A binder for this phage protein from Clostridium butyricum faces a chemically mixed site, where greasy side chains on strands lie among loops carrying acidic and polar groups. It must cover the greasy parts without stranding charges or hydrogen-bonding groups, which lose their water when buried.

Target sequence: MNGFNEEVFIPEKIRSGANIPVKVSEVDLKAAESIKEMQPVYYNSTSKEFTIKSENGELYGFSAVASEVSEENISKTQIPVYLSGEFYKSSVKDVLANEEDVNALAILARKLGIFLE

Starting binder, a helical miniprotein of 92 residues: SEMLKDMKKVAKLTKKKGDKQDLYNLLRVLSKKKGKMSKKELKAIAKKRAAKIAKKGKPKKAKRIEKAANIAIKYLKYSPAEIIVMINQARQ

Modelled complex:
Amino acid sequence: MNGFNEEVFIPEKIRSGANIPVKVSEVDLKAAESIKEMQPVYYNSTSKEFTIKSENGELYGFSAVASEVSEENISKTQIPVYLSGEFYKSSVKDVLANEEDVNALAILARKLGIFLE
Amino acid sequence: SEMLKDMKKVAKLTKKKGDKQDLYNLLRVLSKKKGKMSKKELKAIAKKRAAKIAKKGKPKKAKRIEKAANIAIKYLKYSPAEIIVMINQARQ
């Protein structure tokens, strides 16, 4: 159907996000962690696990959903993670607790094809 | 642009904290069954899983998630993660 082509993924209200294709993957997070939308997600090369903690981790992407610790996800949960695209800097300001400022994060993200604007 | 209208509806239904994760989890279950079941059967599964949310004391969330899933079932040719992205893009 014509409504399912690539043009449908460029809504009028998010035109700044139309220049870079959005790619997404699924990430399994170990341990119970509350996650905000646009939470940075790291791959920890020591533990070989994905985490929201930056320690010893390489930036992998940003969560496409918010999630909370619950009885069902206390040990493990899967989330969709943005791997590329154009996003507002304001979307990450609420999630930086023990991170470098948003500008430092933007520099790391840019190397992955994720542009914080 | 029936897809855009549908995704805008789903975005409104999943505005609250945790809604998109709950929808994502449900879509993962439905996606595994899409080639094996009719739309009516998939909606029945969505209703059953939403009932678990209601049993945990969140009946309004259960209604929103079930309704959102019933709309999103039309788009299971896309992965659950891709559907979440489309919802987020339509939110604006």

Every structure and binding verdict here comes from computation, not experiment. Each mutant carries several replacements in the binder and is compared with the baseline, the best design so far.

Problem: Is K17F/L26I/K36S predicted to make the binder weaker?

Solution: Not weaker but stronger, and this mutant becomes the baseline. In a binder loop, Lys17 formed a salt bridge with the target's Glu68. Phe17 gives that up and lies across the target's Ala66, Ser67 and Glu68. Binder positions 26 and 36 make no lasting contact before or after. A broad ring plausibly offers more than an exposed charge pair, though new contacts also appear elsewhere and no replacement is tested alone.

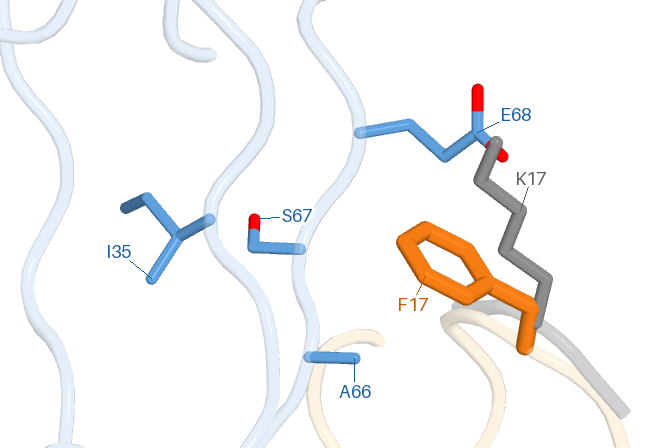
K17F beside the target's Ala66, Ser67 and Glu68, with the old side chain gray, the new one orange and target residues blue. Each close-up shows one of several predicted models, with close polar atoms joined by dashes; the text goes by what most predictions agree on, which may be fewer bonds.

Problem: Could Y24S/K56W/E82T/R91I give a tighter hold on the target?

Solution: No, the predicted hold is far looser. Tyr24, on the binder's second helix, covered the target's Gln78, Ile79 and Pro80 and hydrogen-bonded to Gln78; serine hardly reaches the surface. The binder also loses salt bridges from Lys56 and Arg91 to the target's Glu72 and Glu37, and the contact of Glu82 with the target's Phe4. Any of these losses could contribute.

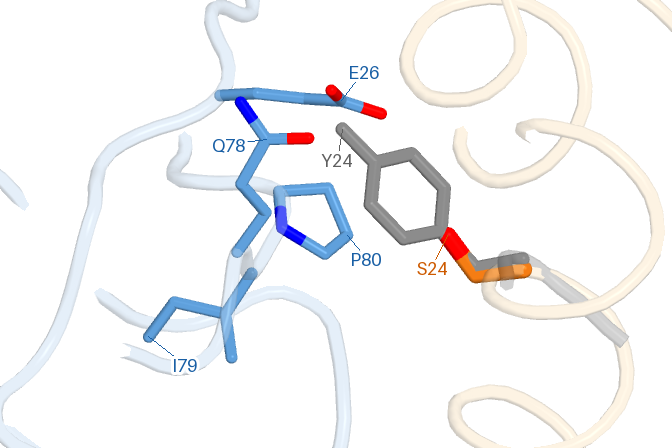
Y24S near the target's Glu26, Gln78, Ile79 and Pro80.

Problem: Would F17S/R28V/L42K/Q89R be preferred over the baseline?

Solution: No, the baseline is predicted to bind better. The binder's Ser17 hydrogen-bonds to the target's Glu68 but lacks the ring's coverage, and its Val28 loses arginine's hydrogen bond to the target's Gln78. Binder Arg89 gains a salt bridge with the target's Glu6 while approaching the like charge of Arg15. Position 42 stays off the interface. The new polar links apparently fail to repay these costs.

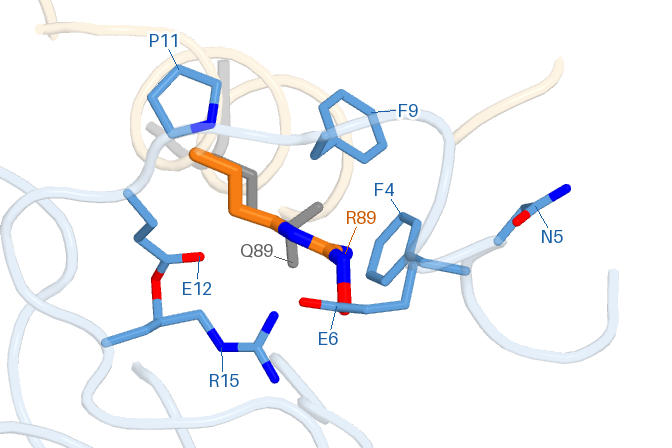
Q89R among the target's Phe4, Glu6, Phe9 and Arg15.

Problem: Does Y24M/A81F/Q92N represent an improvement in binding?

Solution: No, a large regression is predicted, with no reliable placement of the binder. Methionine lacks the ring and hydroxyl of the binder's Tyr24. Ala81, on its fifth helix, sat against the target's Val24 and Glu26, where phenylalanine may not fit. Its terminal Gln92 had touched the target's Glu12. Without a trustworthy pose, explanations remain guesses.

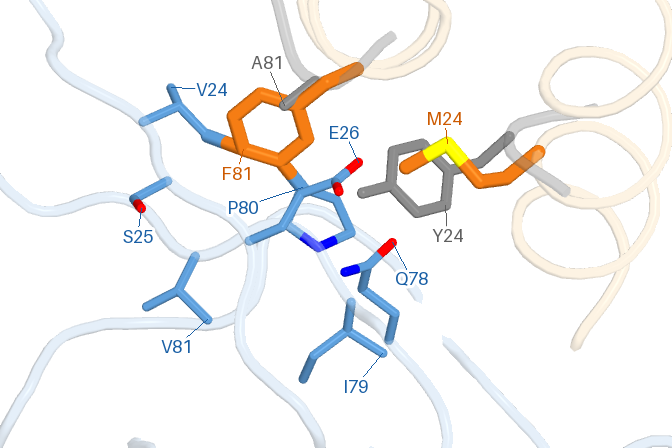
A81F and Y24M near the target's Val24, Glu26, Gln78 and Pro80.

Problem: Might N25H/R28Q/K56L make this a weaker binder?

Solution: Yes, much weaker in the prediction. The binder's Gln28 hydrogen-bonds to the target's Glu26 and Gln78, but neighboring Tyr24 lets go of Gln78 and bonds to Glu26. Binder Leu56 cannot keep the salt bridge to the target's Glu72, while His25, like the asparagine before it, only grazes Gln78. Hydrogen bonds alone seem a poor guide to the overall fit.

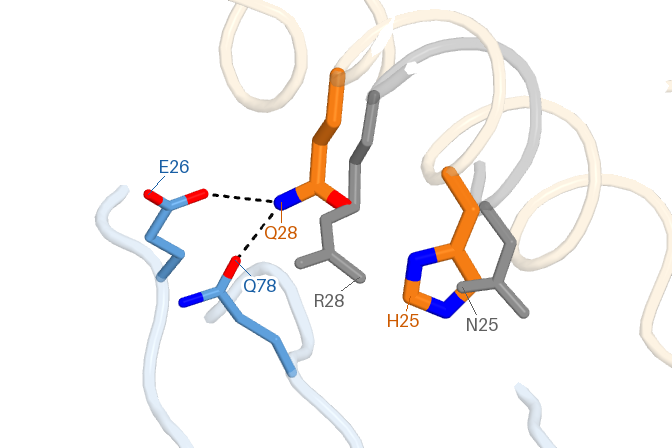
R28Q and N25H beside the target's Glu26 and Gln78.

Problem: Could F17S/Y24R/R28K tighten the binder's grip?

Solution: No, the modelled grip is far looser. The binder's Arg24 forms a salt bridge with the target's Glu26 and keeps the hydrogen bond to Gln78, but misses Ile79. Its Lys28 bonds to Gln78 without lying along it, and its Ser17 scarcely meets the target's loop. Polar links survive while close packing shrinks, suggesting that the packing matters.

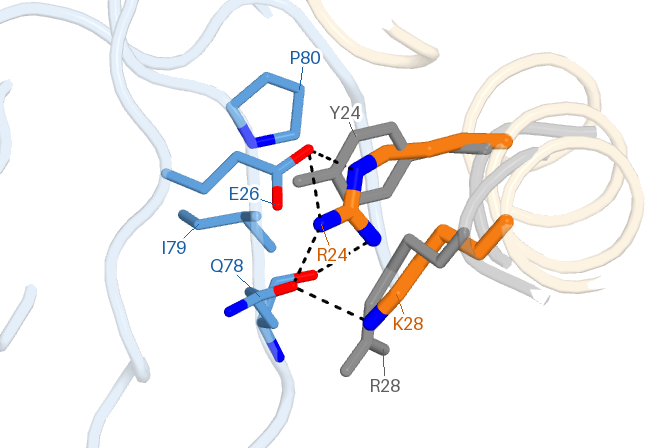
Y24R and R28K over the target's Glu26, Gln78, Ile79 and Pro80.

Problem: Would Q21G/L42K/E82Q/V85I be favored for engaging the target?

Solution: No, the baseline is predicted to bind far better, and the mutant finds no dependable pose. Glycine removes the binder's Gln21 hydrogen bond to the backbone of the target's Gln78 and may loosen the helix. Isoleucine adds bulk where binder Val85 nestled among the target's Phe4, Val22, Val24 and Tyr82. Binder Glu82 also touched Phe4, whereas Leu42 had no steady partner. The cause cannot be singled out.

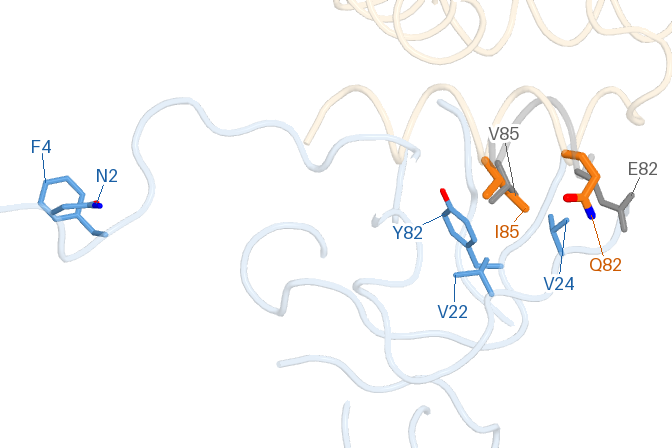
V85I and E82Q near the target's Phe4, Val22, Val24 and Tyr82.

Problem: Does K15A/K16E/K33A/A81G improve binding?

Solution: Yes, an improvement is predicted, and this becomes the baseline. Binder positions 15, 16 and 33 have no lasting target contact, and Gly81 only brushes the target's Val24 and Pro80. Elsewhere, the binder's Phe17 reaches the target's Ser34, its Gln21 bonds to Ser67, and its Tyr24 switches its hydrogen bond from Gln78 to Glu26. Losing a methyl group may let the helices settle differently, but the removed lysines could also matter.

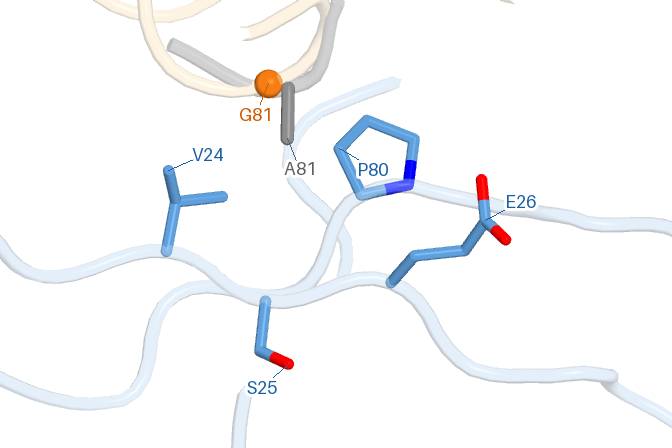
A81G beside the target's Val24, Glu26 and Pro80.

Problem: Is G18M/R28A/Q92H expected to weaken the binder?

Solution: Yes, it is predicted to be weaker. In this baseline, the binder's Arg28 rests against the target's Glu26 and Gln78 and forms a salt bridge with Glu26; alanine does neither. Binder Met18 gains contact with the target's Ser67 and Glu68, but adjacent Phe17 loses Ser34 and Ser67, so the two may compete for room. Position 92 remains marginal.

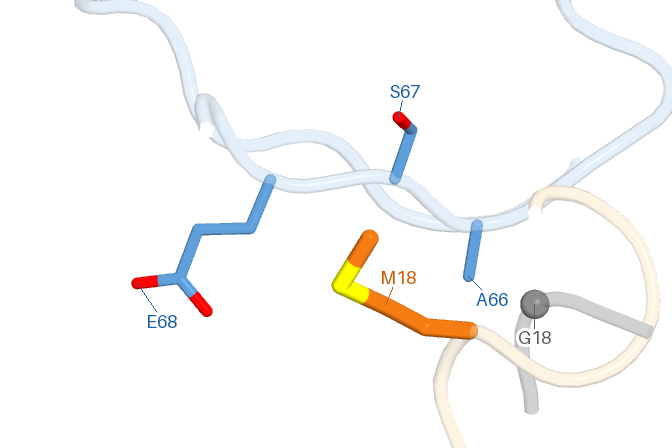
G18M beside the target's Ala66, Ser67 and Glu68.

Problem: Could R28N/I84L/N88R/Q92R hold the target more tightly?

Solution: No, a far looser hold is predicted, with no credible pose. The binder's Asn88 hydrogen-bonded to the target's Tyr82 and the backbone of Ala64, a spacing that long arginine probably cannot match. The mutant also reshapes binder Ile84, which leaned on the target's Pro80, removes the charge at 28 and adds one at the peripheral 92.

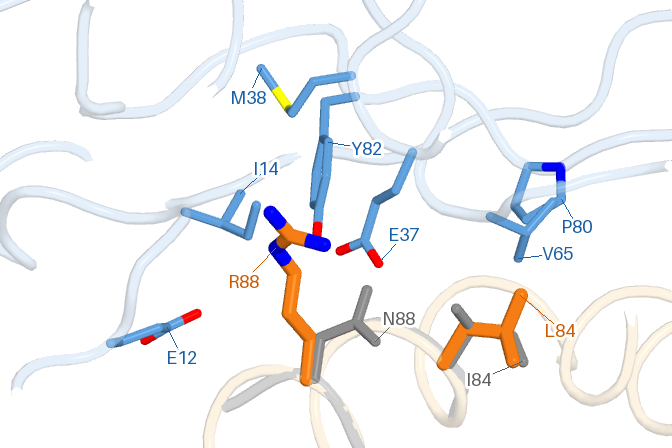
N88R and I84L laid onto the baseline's pose, near the target's Glu37, Val65, Pro80 and Tyr82.

Problem: Would Q21Y/Y24T/Q89W be preferred over the baseline?

Solution: No, the prediction strongly favors the baseline and cannot place the mutant with confidence. The binder's Gln21 linked the target's Ser67 to the Gln78 backbone, a job that a rigid ring seems ill shaped for. Threonine is probably too short to span the strands as binder Tyr24 did, and Trp89 adds bulk where glutamine met the target's Arg15.

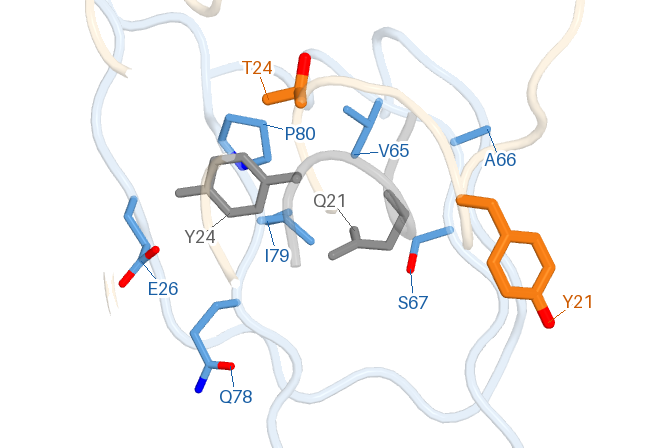
Q21Y and Y24T laid onto the baseline's pose, near the target's Glu26, Ser67, Gln78 and Pro80.

Problem: Is Y24I/R28H/I84F/N88K a step forward in binding?

Solution: No, it is a large predicted step back, and its pose is uncertain. Binder Ile24 has no hydroxyl for the target's Glu26, and the mostly neutral His28 is a poor salt-bridge partner. Binder Phe84 may crowd the target's Pro80, while Lys88 lacks asparagine's compact amide. Both binding helices change together, so blame cannot be apportioned.

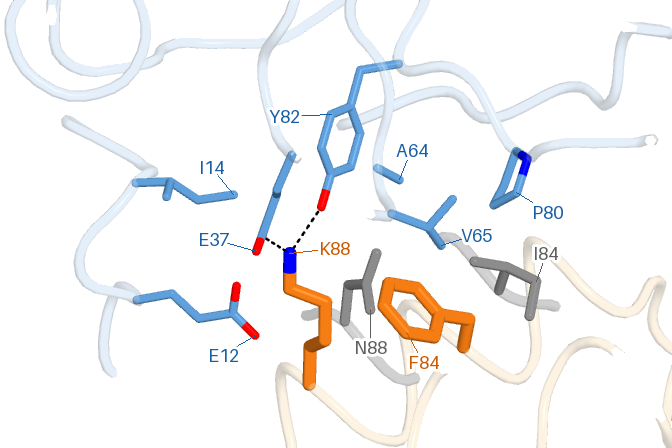
N88K and I84F near the target's Ala64, Val65, Pro80 and Tyr82.

Problem: Does F17I/R28W/I84V/Q92K make for a weaker binder?

Solution: Yes, weaker by prediction. The binder's Ile17 retains only the target's Glu68, so greasiness alone does not seem to replace the ring. Binder Trp28 touches the target's Glu26 and bonds to Gln78 but offers no charge, and Tyr24 loses its bond to Glu26. Binder Val84 still meets the target's Pro80, while Lys92 makes no lasting contact.

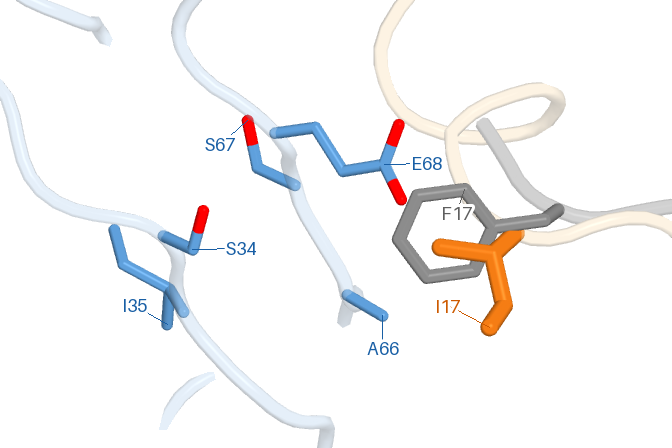
F17I beside the target's Ser34, Ala66, Ser67 and Glu68.

Problem: Could F17Y/E82F/I84G/N88Y strengthen the hold?

Solution: No, the computed hold is much looser, and no trustworthy pose emerges. Binder Gly84 leaves no side chain to cover the target's Pro80, and Tyr88 puts a ring where an amide bonded to the target's Ala64 and Tyr82. Binder Glu82 had only skimmed the target. Tyr17 adds just a hydroxyl, but cannot be judged in such company.

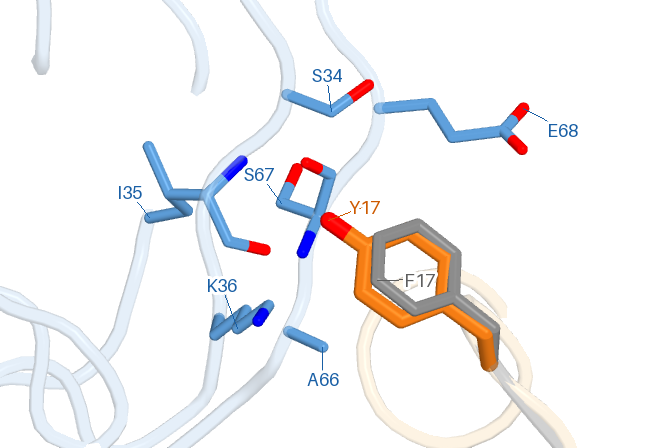
F17Y laid onto the baseline's pose, near the target's Ser34, Ala66, Ser67 and Glu68.

Problem: Would F17P/A51K/K77I/G81A be the better choice for engaging the target?

Solution: No, the baseline is expected to bind better. The binder's Pro17 just skims the target's Glu68, and its Gln21 loses contact with Val65 and the bond to Ser67. Restoring binder Ala81 brings contact with the target's Val24 and Pro80, while positions 51 and 77 stay clear. The missing ring is a likely cause, so this does not settle alanine against glycine.

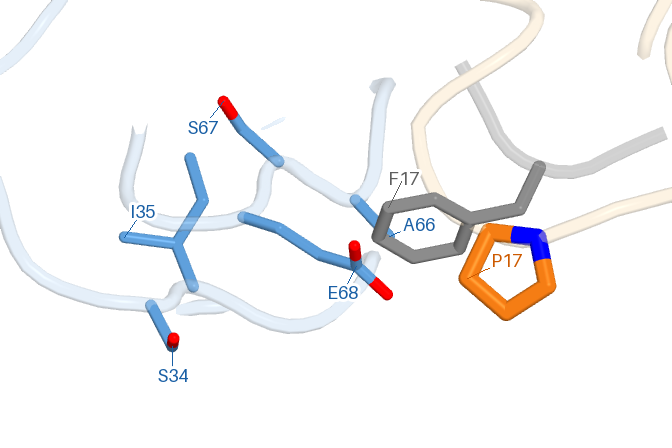
F17P beside the target's Ser34, Ala66, Ser67 and Glu68.

Problem: Does K20T/Q21E/Q92R represent an improvement?

Solution: No, a large regression is predicted, without a reliable pose. Threonine cannot form the salt bridge that the binder's Lys20 made with the target's Glu37. Binder Glu21 keeps glutamine's shape but cannot donate a hydrogen bond, and brings negative charge toward an acidic region. Arginine at the fringe position 92 evidently does not compensate.

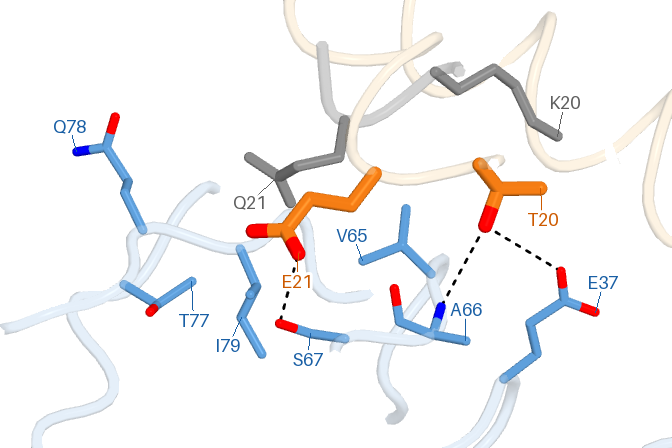
Q21E and K20T near the target's Glu37, Val65, Ser67 and Gln78.

Problem: Might Q21S/Y24I/G81M/V85I leave the binder weaker?

Solution: Yes, far weaker in the prediction, with its placement in doubt. Binder Ser21 probably cannot span the target's Ser67 and Gln78, and Ile24 gives up tyrosine's ring and hydroxyl. On the fifth helix, Met81 and Ile85 both add volume facing the target's Val24, which could lift the binder off the strands.

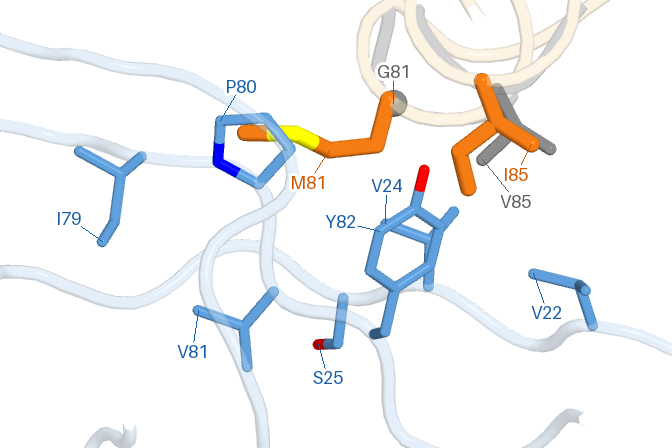
V85I and G81M laid onto the baseline's pose, near the target's Val22, Val24, Pro80 and Tyr82.

Problem: Could F17V/R28N/I84T grip the target more firmly?

Solution: No, the predicted grip is far looser. Binder Val17 reaches only the target's Glu68, and Gln21 again loses Val65 and its bond to Ser67. Binder Asn28 bonds to the target's Gln78 but abandons Glu26. Binder Thr84 touches the target's Ala64 and Pro80, though placing a hydroxyl against these nonpolar residues may carry a cost.

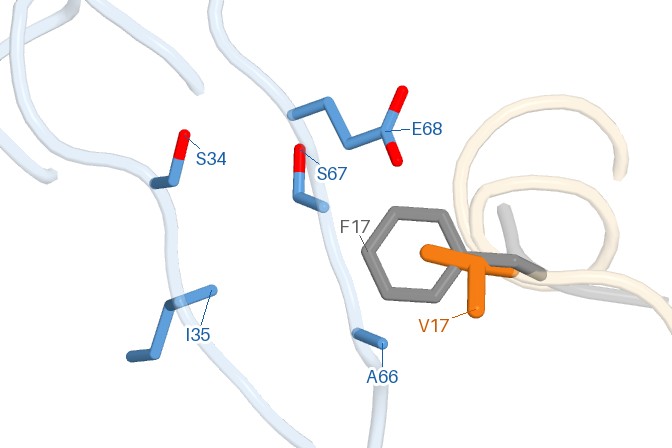
F17V beside the target's Ser34, Ala66, Ser67 and Glu68.

Problem: Would K20W/G81M/I84M be preferred over the baseline?

Solution: No, the baseline is predicted to bind far better, and the mutant has no convincing pose. Binder Trp20 forfeits the salt bridge to the target's Glu37 and adds bulk by Val65. Methionines at binder positions 81 and 84 put long chains near the target's Pro80, where room may be limited.

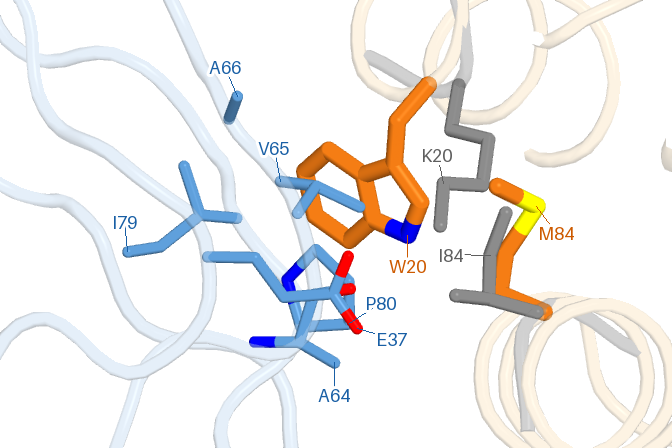
K20W and I84M laid onto the baseline's pose, near the target's Glu37, Val65 and Pro80.

The best design overall is therefore K15A/K16E/K17F/L26I/K33A/K36S/A81G. It is predicted to bind far better than the start, with a confidently modelled interface.

Final sequence: SEMLKDMKKVAKLTAEFGDKQDLYNILRVLSKAKGSMSKKELKAIAKKRAAKIAKKGKPKKAKRIEKAANIAIKYLKYSPGEIIVMINQARQ

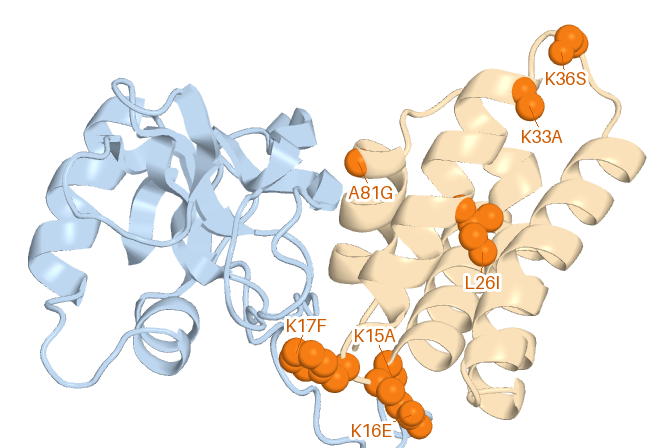
The final complex, with the target pale blue, the binder pale orange and side chains that differ from the start as orange spheres.

Because replacements always come in groups, the preferences at single positions are inferences. On the binder's loop and second helix, the predictions favor phenylalanine at 17 to cover the target's Ser34 and Ala66 to Glu68, and glutamine at 21 to bond with Ser67 and the Gln78 backbone. They favor tyrosine at 24, its ring over the target's Gln78 to Pro80 and its hydroxyl at Glu26. Positive charges suit the acidic spots: binder Lys20 and Arg91 for the target's Glu37, and binder Arg28 for Glu26.

On the fifth helix, the predictions favor a close fit: a tiny residue at 81, isoleucine at 84 against the target's Pro80, valine at 85 among Val22, Val24 and Tyr82, and asparagine at 88 bonding to Ala64 and Tyr82. They disfavor extra bulk at 81, 84, 85 and 88, loss of the rings at 17 and 24, and giving up the glutamine at 21 or the arginine at 28, even when a new polar contact appears in exchange.